Researcher: The target is fructose-bisphosphate aldolase from Pseudomonas.

Target sequence: MNTQNRYIPLSTNFTTIPVLVIDTNASLDDLQTSAYQRLQAASDLLETMTCVSLVTTCDKDFTHVTNAAYLLVREGCDLLQLVQQRTMALSRQVAQ

Starting minibinder: SEAEKLLKFKNAKEALEEIFKIAKNKKKRKELIKFYQDNQDKFKETFSPYEAYGIKKFIAIIGFVSDEELRKKGKKILKSN

Predicted complex (target, then binder):
């Protein structure tokens, strides 16, 4: 049976009830694009930081930057994990 | 070492969570970043290519936002393959 939950929560909700979910009816291409966008945003953040002279020494600035990067990277990985699972499932169906 | 358990996690979600937890302690950041630099190949073996890439970027960001010494290490990490 190729049935599964339509909505899978992102690992970044950190709430009692998850608000942010992945719609598993999304195409494989859209899942990959969404993952790329998040990882690219993290890379762009790093590129910007290499161009500015600002070095943070306060715990609040550290938390703000690392929280944003953490969300982007973790969500990108959540999406890629789903892409990998669907790609492997498709490969298994074809081989059988 | 405390950082060695990072390579025992089954997925990047757990590893990133532990990295973030370790990095909140300023005294632990230097050793965390050094452990990553010394073990980059093991991270590539343990995690999928995109997961390993995400971990690499997160470690680099931790370096950039910490202090001048660790910012230089973050730059080296970004340039490494």
């Amino acid at each position: 049976m190729n049935t599964q939950n339509r909505y899978i929560p992102l690992s970044t909700n950190f709430t009692t009830i998850p608000v942010l979910v992945i719609d598993t009816n999304a195409s494989l291409d859209d899942l990959q694009t969404s993952a790329y966008q998040r990882l690219q945003a993290a890379s762009d953040l790093l590129e910007t930081m290499t161009c500015v002279s600002l070095v943070t020494t306060c715990d609040k600035d550290f938390t703000h930057v690392t929280n944003a990067a953490y969300l982007l990277v973790r969500e990108g990985c959540d999406l890629l994990q789903l892409v990998q699972q669907r790609t492997m499932a498709l490969s298994r169906q074809v081989a059988q | 070492s405390e950082a060695e358990k990072l390579l025992k996690f089954k997925n990047a979600k757990e590893a990133l969570e532990e990295i973030f937890k370790i990095a909140k302690n300023k005294k632990k950041r230097k050793e965390l970043i050094k452990f990553y630099q010394d073990n980059q190949d093991k991270f590539k073996e343990t995690f999928s290519p995109y997961e390993a890439y995400g971990i690499k970027k997160f470690i680099a960001i931790i370096g950039f936002v910490s202090d001048e010494e660790l910012r230089k290490k973050g730059k080296k990490i970004l340039k490494s393959n």

All structures and outcomes here are computed, not measured, with each effect judged by comparing predicted interfaces.

In the first round, the binder's Leu16, in helix 2, touches the target's Tyr70, Val73 and Arg74, while its Glu68, in helix 5, grazes target Val55. Is binding impaired by Leu16→Ile/Glu68→Met?

Modeller: Yes, it is predicted to be impaired, and the binder has no reliable placement. Either mutation could be responsible. The starting design remains our reference.

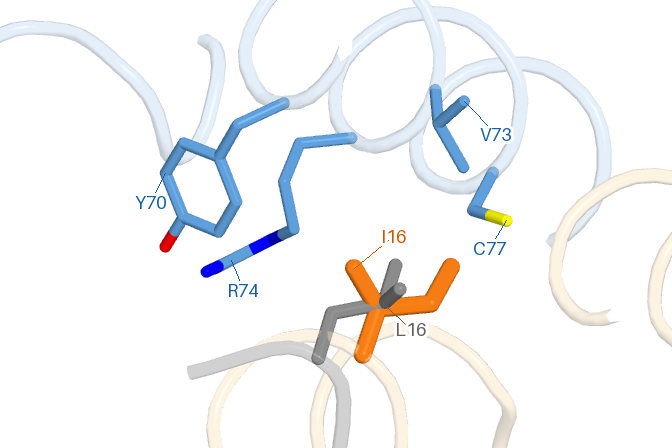
Leu16→Ile near target Tyr70, Val73, Arg74 and Cys77, with the old side chain gray, the new one orange and target residues blue. Only one of the repeated predictions is pictured each time, with dashes for its possible hydrogen bonds; the description keeps to bonds found in a majority of the models.

Researcher: In binder helix 4, Gly54 just brushes target Val73, and Lys57 skims target Ser43 and Leu46. Does Gly54→Met/Lys57→Leu do anything to binding at all?

Modeller: Yes, it strengthens predicted binding, and this becomes the reference. Met54 reaches the target's Leu39, Val73, Gly76 and Cys77, and Leu57 meets its Ala42 and Ser43. The pair probably covers an underused nonpolar surface, though their shares can't be separated.

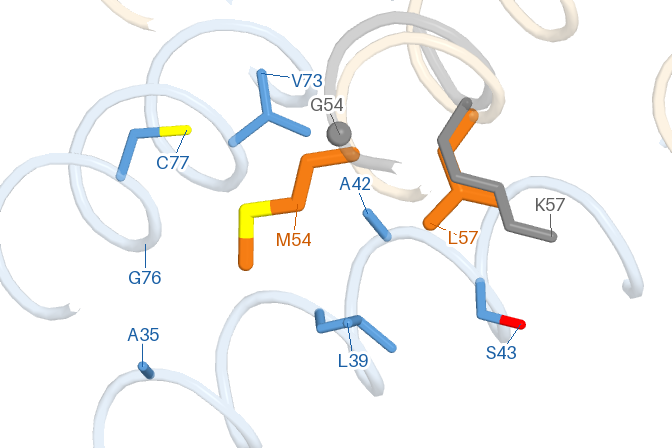
Gly54→Met/Lys57→Leu with target Ala35, Leu39, Ala42, Ser43, Val73, Gly76 and Cys77.

Researcher: Phe58, also in helix 4, lies against target Thr66, Ala69, Tyr70 and Val73. Is the Phe58→Leu variant a tighter or a looser binder than the reference?

Modeller: Much looser in the prediction, with no dependable binding geometry. Leucine is hydrophobic too, but may be too short or wrongly shaped to span that patch.

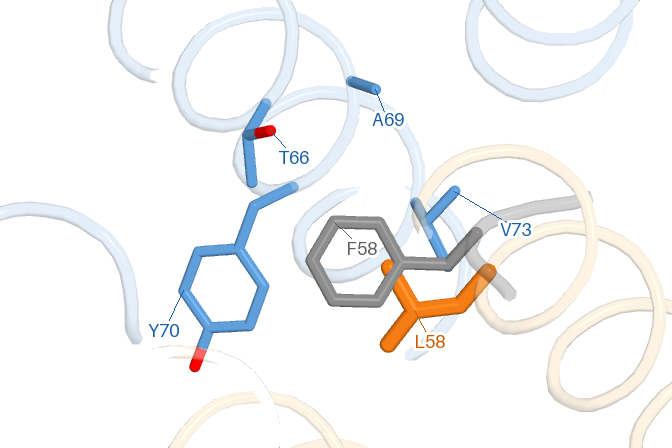
Phe58→Leu with target Thr66, Ala69, Tyr70 and Val73.

Researcher: Asp67 sits in a binder loop and has no lasting target contact. Is Asp67→Glu expected to enhance or reduce affinity?

Modeller: It is expected to reduce it sharply, leaving the complex uncertain. The contacts don't explain this. Aspartate often stabilizes the start of a helix, so a folding effect is possible.

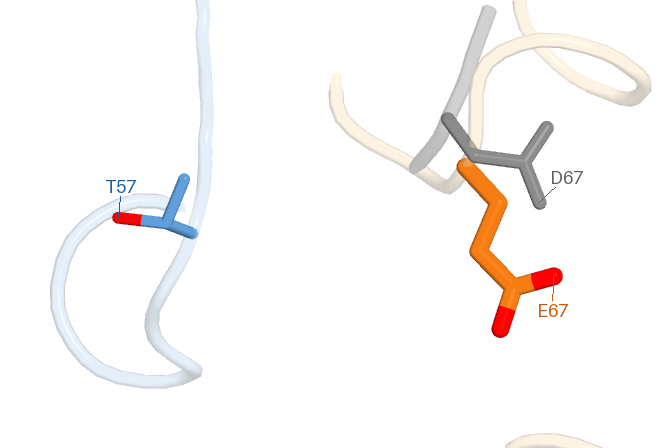
Asp67→Glu near target Thr57.

Researcher: The binder's Ile62, in helix 4, touches the target's Phe62, and its Leu78, in helix 5, touches target Leu46. If we make Ile62→Thr/Leu78→Met, do we lose affinity?

Modeller: Yes, predicted affinity falls steeply, and no clear docking emerges. Polar threonine may suit an aromatic neighbor poorly, but neither mutation is isolated.

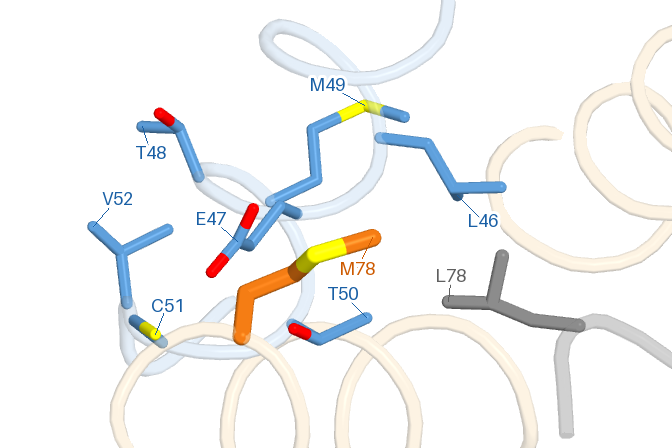
Leu78→Met, with the variant laid onto the earlier design's pose, near target Leu46, Met49 and Thr50.

Researcher: Tyr50, in binder helix 4, rests on target Leu39. Is binding impaired by Tyr50→Trp?

Modeller: Yes, severely in the model, which cannot place the binder with confidence. The larger ring may not fit, or tyrosine's hydroxyl may matter.

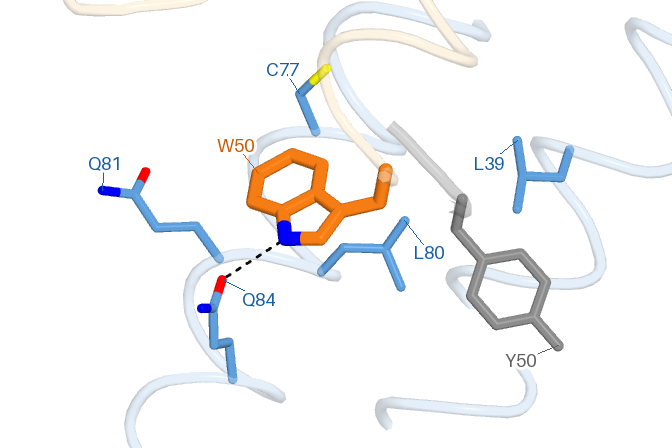
Tyr50→Trp with target Leu39, Cys77, Leu80, Gln81 and Gln84.

Researcher: Binder Phe58 still covers target Thr66, Ala69, Tyr70 and Val73, and binder Leu78 touches target Leu46. Does Phe58→Met/Leu78→Trp do anything to binding?

Modeller: Not really. It is predicted to be about neutral, so the reference stays. Met58 keeps those contacts except Val73, and Trp78 still meets Leu46. Flexible methionine may follow the surface better than leucine, though Trp78 could be offsetting a loss.

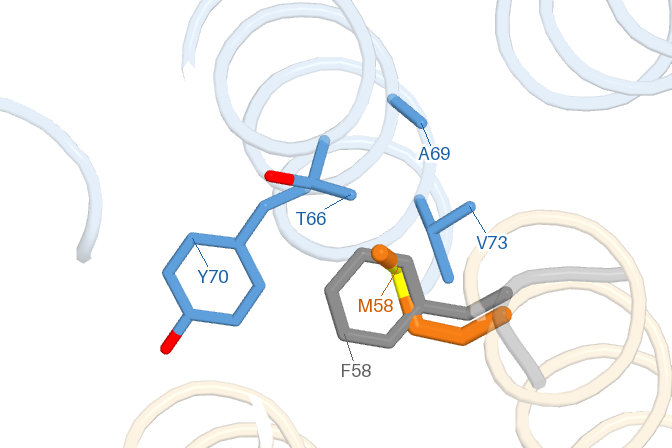
Phe58→Met with target Thr66, Ala69, Tyr70 and Val73.

Researcher: Lys13, in binder helix 2, leans on target Arg74. Is the Lys13→Ile variant tighter or looser than the reference?

Modeller: Tighter, by prediction, and it is the new reference. Ile13 touches both Arg74 and Cys77 on the target. The binder's Asn11 gains a hydrogen bond to target Gln81, and its Tyr50 and Glu51 reach target Leu80, although its Glu17 loses a salt bridge to Arg74. A nonpolar side chain probably sits more comfortably beside arginine than another positive charge does.

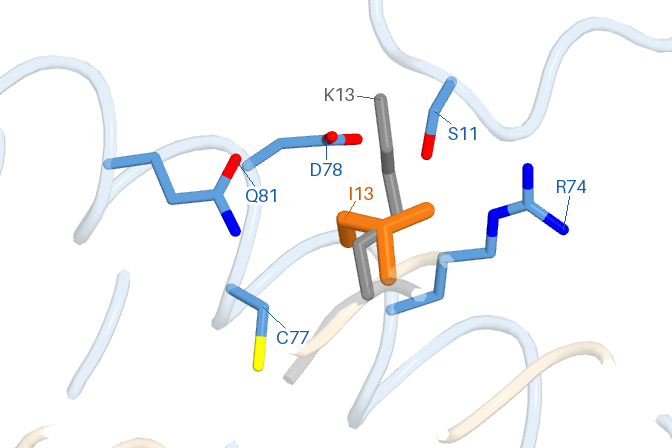
Lys13→Ile with target Ser11, Arg74, Cys77, Asp78 and Gln81.

Researcher: Binder Leu57 now contacts target Leu39 and Ser43. Is Leu57→Gln expected to enhance or reduce affinity?

Modeller: A large reduction is expected, with no trustworthy arrangement of the two chains. Burying an amide against Leu39 probably costs hydrogen bonds to water that the target cannot replace.

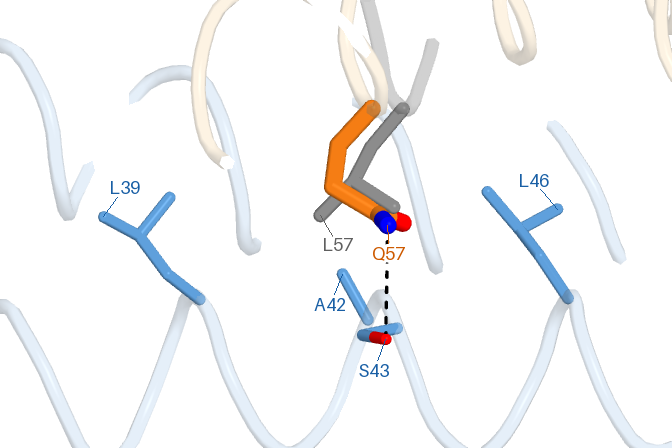
Leu57→Gln with target Leu39, Ala42, Ser43 and Leu46.

Researcher: Phe64, in binder helix 4, touches target Leu46, Met49, Thr50 and Leu54. Arg71, in binder helix 5, also touches Leu54. If we make Phe64→Gln/Arg71→Trp, do we lose affinity?

Modeller: Yes, computed affinity drops a long way, and the binder's position becomes unclear. Glutamine may be too polar for this patch, but replacing the arginine could matter as much.

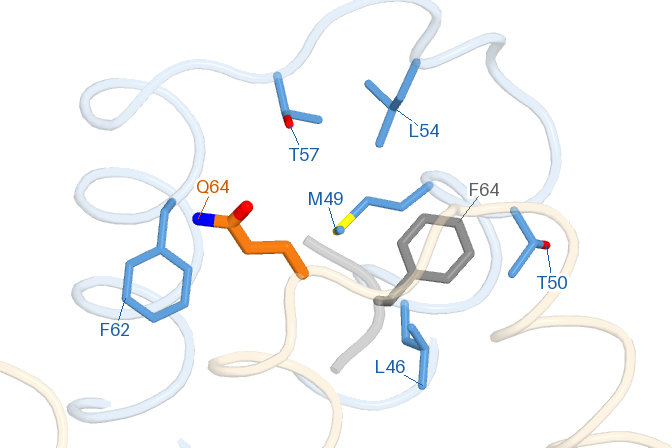
Phe64→Gln, with the variant laid onto the earlier design's pose, near target Leu46, Met49, Thr50 and Leu54.

Researcher: Back to the binder's Phe58, over target Thr66, Ala69, Tyr70 and Val73. Is binding impaired by Phe58→Glu?

Modeller: Yes, heavily in the prediction, which finds no convincing complex. A carboxylate there would probably be buried with no positive partner.

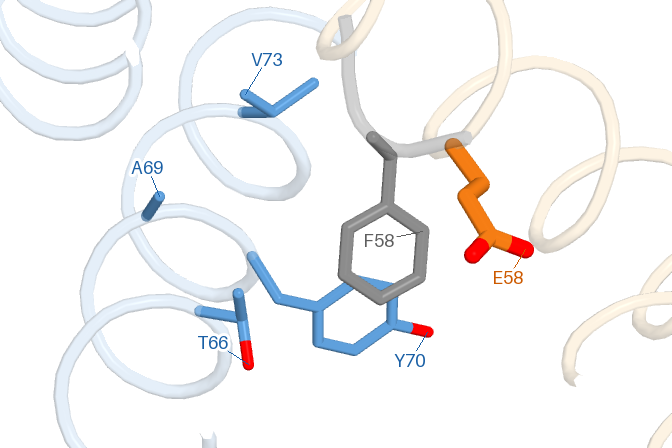
Phe58→Glu with target Thr66, Ala69, Tyr70 and Val73.

Researcher: Binder Phe64 still lies against target Leu46, Met49, Thr50 and Leu54. Does Phe64→Val do anything to binding?

Modeller: Yes, it strengthens modelled binding and is carried into the reference. Val64 keeps all those contacts but Leu54. The binder's Ala60 now reaches target Leu46, and its Arg71 hydrogen-bonds to the backbone of target Met49 and Val52. A smaller hydrophobic group may let its neighbors settle closer.

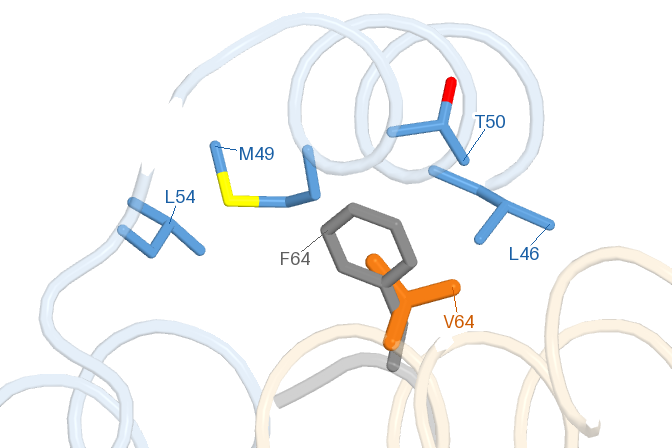
Phe64→Val with target Leu46, Met49, Thr50 and Leu54.

Researcher: Phe20, in binder helix 2, spans target Thr66, Asn67 and Tyr70. Is the Phe20→Val variant tighter or looser than the reference?

Modeller: It is predicted to be looser. Val20 retains only Tyr70, so the ring's reach along the target helix seems to count.

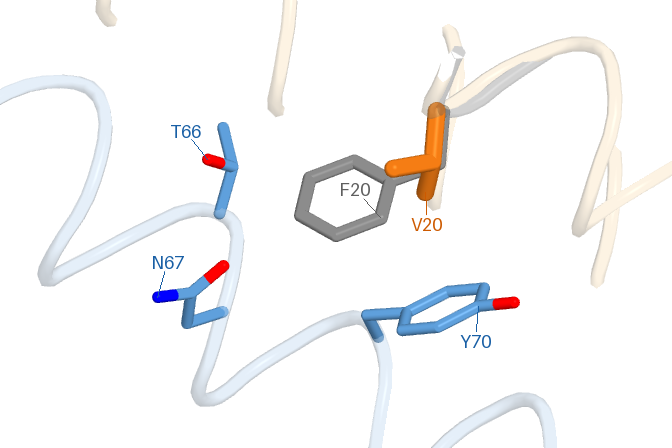
Phe20→Val with target Thr66, Asn67 and Tyr70.

Researcher: Binder Ile13 touches target Arg74 and Cys77. Is Ile13→Ala expected to enhance or reduce affinity?

Modeller: It is expected to reduce it. Ala13 keeps only Arg74. The binder's Asn11 loses its bond to target Gln81, and its Glu51 leaves target Cys77 and Leu80. Salt bridges form from binder Glu17 and Arg29 to target Arg74 and Asp59, respectively, but apparently don't make up for the lost packing.

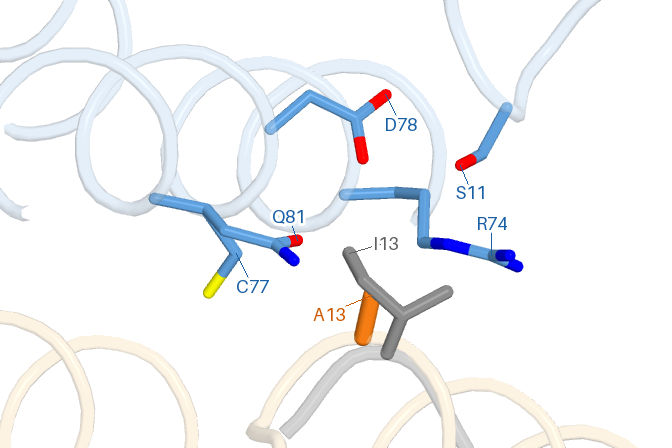
Ile13→Ala with target Ser11, Arg74, Cys77, Asp78 and Gln81.

Researcher: Binder Leu57 sits against target Leu39 and Ser43. If we make Leu57→Phe, do we lose affinity?

Modeller: Yes, predicted affinity falls markedly. Phe57 touches the same two residues, but the binder's Tyr50 and Tyr53 both lose Leu39, and Tyr50 hydrogen-bonds to target Tyr36. The ring may crowd its neighbors off Leu39, suggesting that size matters here as well as hydrophobicity.

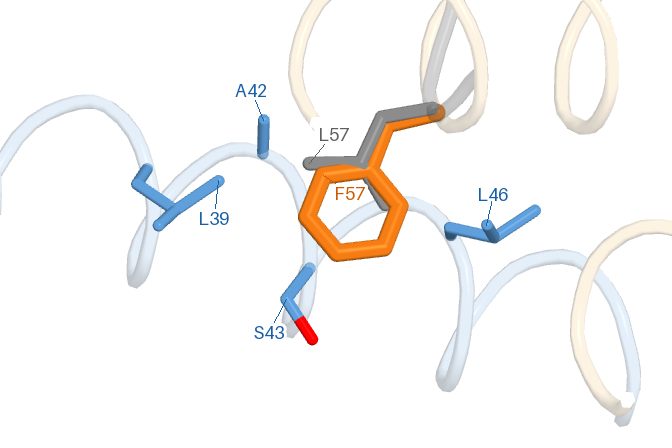
Leu57→Phe with target Leu39, Ala42, Ser43 and Leu46.

Researcher: Glu51, in binder helix 4, touches target Cys77 and Leu80 and hydrogen-bonds to target Gln81. Is binding impaired by Glu51→Leu?

Modeller: No, it is roughly preserved in the model, and the reference is unchanged. Leu51 contacts all three without the hydrogen bond. The binder's Ala12 backbone bonds to Gln81 as Asn11 lets go, so the exchanges may balance out.

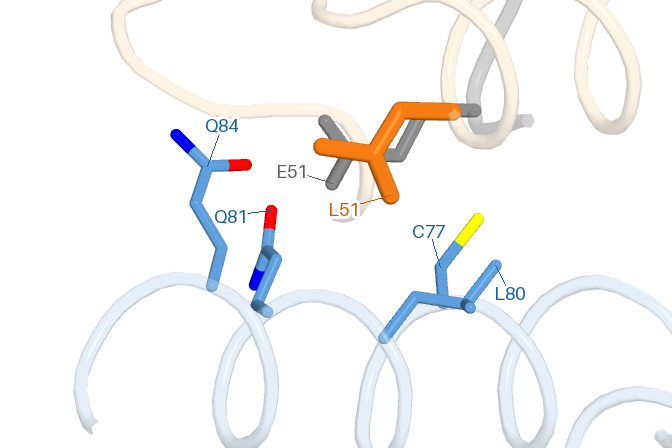
Glu51→Leu with target Cys77, Leu80, Gln81 and Gln84.

Researcher: Again binder Ile13, beside target Arg74 and Cys77. Does Ile13→Lys do anything to binding?

Modeller: Yes, it weakens predicted binding. Lys13 keeps both contacts and adds a salt bridge to target Asp78 and a hydrogen bond to target Gln81. However, the binder's Asn11, Tyr50 and Glu51 lose target Gln81, Leu39 and Cys77, respectively. As with alanine, new polar bonds seem not to replace the fit that isoleucine supports.

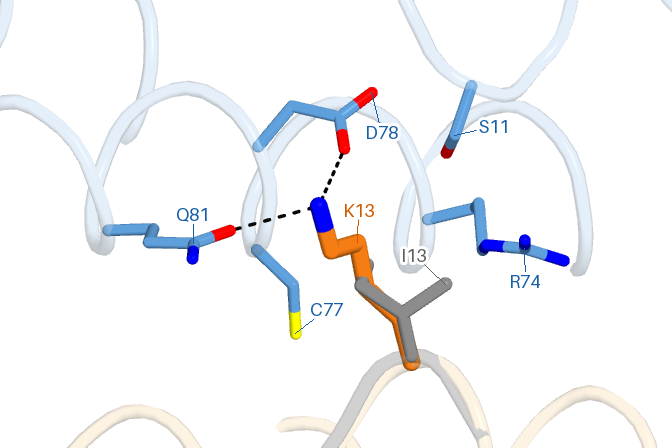
Ile13→Lys with target Ser11, Arg74, Cys77, Asp78 and Gln81.

Researcher: Which design comes out best overall?

Modeller: The one carrying Lys13→Ile/Gly54→Met/Lys57→Leu/Phe64→Val. It is predicted to bind far better than the start, with a confidently modelled interface.

Final sequence: SEAEKLLKFKNAIEALEEIFKIAKNKKKRKELIKFYQDNQDKFKETFSPYEAYMIKLFIAIIGVVSDEELRKKGKKILKSN

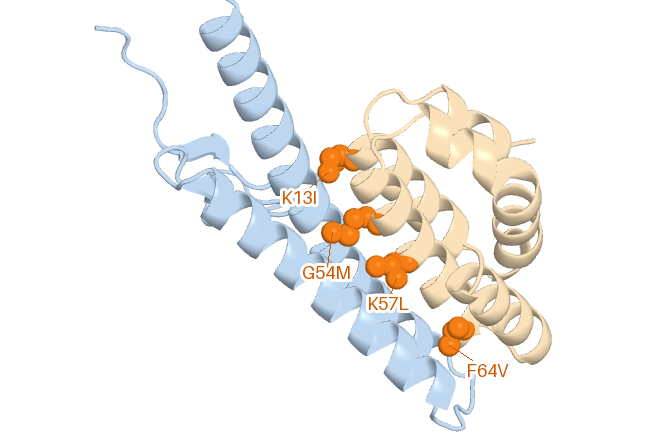
The whole final complex, with the target pale blue, the binder pale orange and side chains that differ from the start as orange spheres.

Researcher: What does this target want from a binder?

Modeller: The predictions favor well-fitted hydrophobic side chains, mostly on binder helix 4. Methionine at 54 and leucine at 57, introduced together, cover the surface around target Leu39, with Tyr50 alongside. Position 58 favors phenylalanine over target Ala69 and Tyr70, with methionine tolerated in the company of Trp78. Position 64 favors compact valine against target Leu46 and Met49, with binder Arg71 bonding to the backbone nearby. On helix 2, position 13 favors isoleucine beside target Cys77, and position 20 a ring that reaches from target Thr66 to Tyr70. Position 51 accepts glutamate or leucine.

The predictions argue against glutamine at 57 or glutamate at 58, larger rings at 50 or 57, shrinking 13, 20 or 58, and trading packing for salt bridges. They also favor keeping the binder's Asp67, even though it has no steady contact with the target.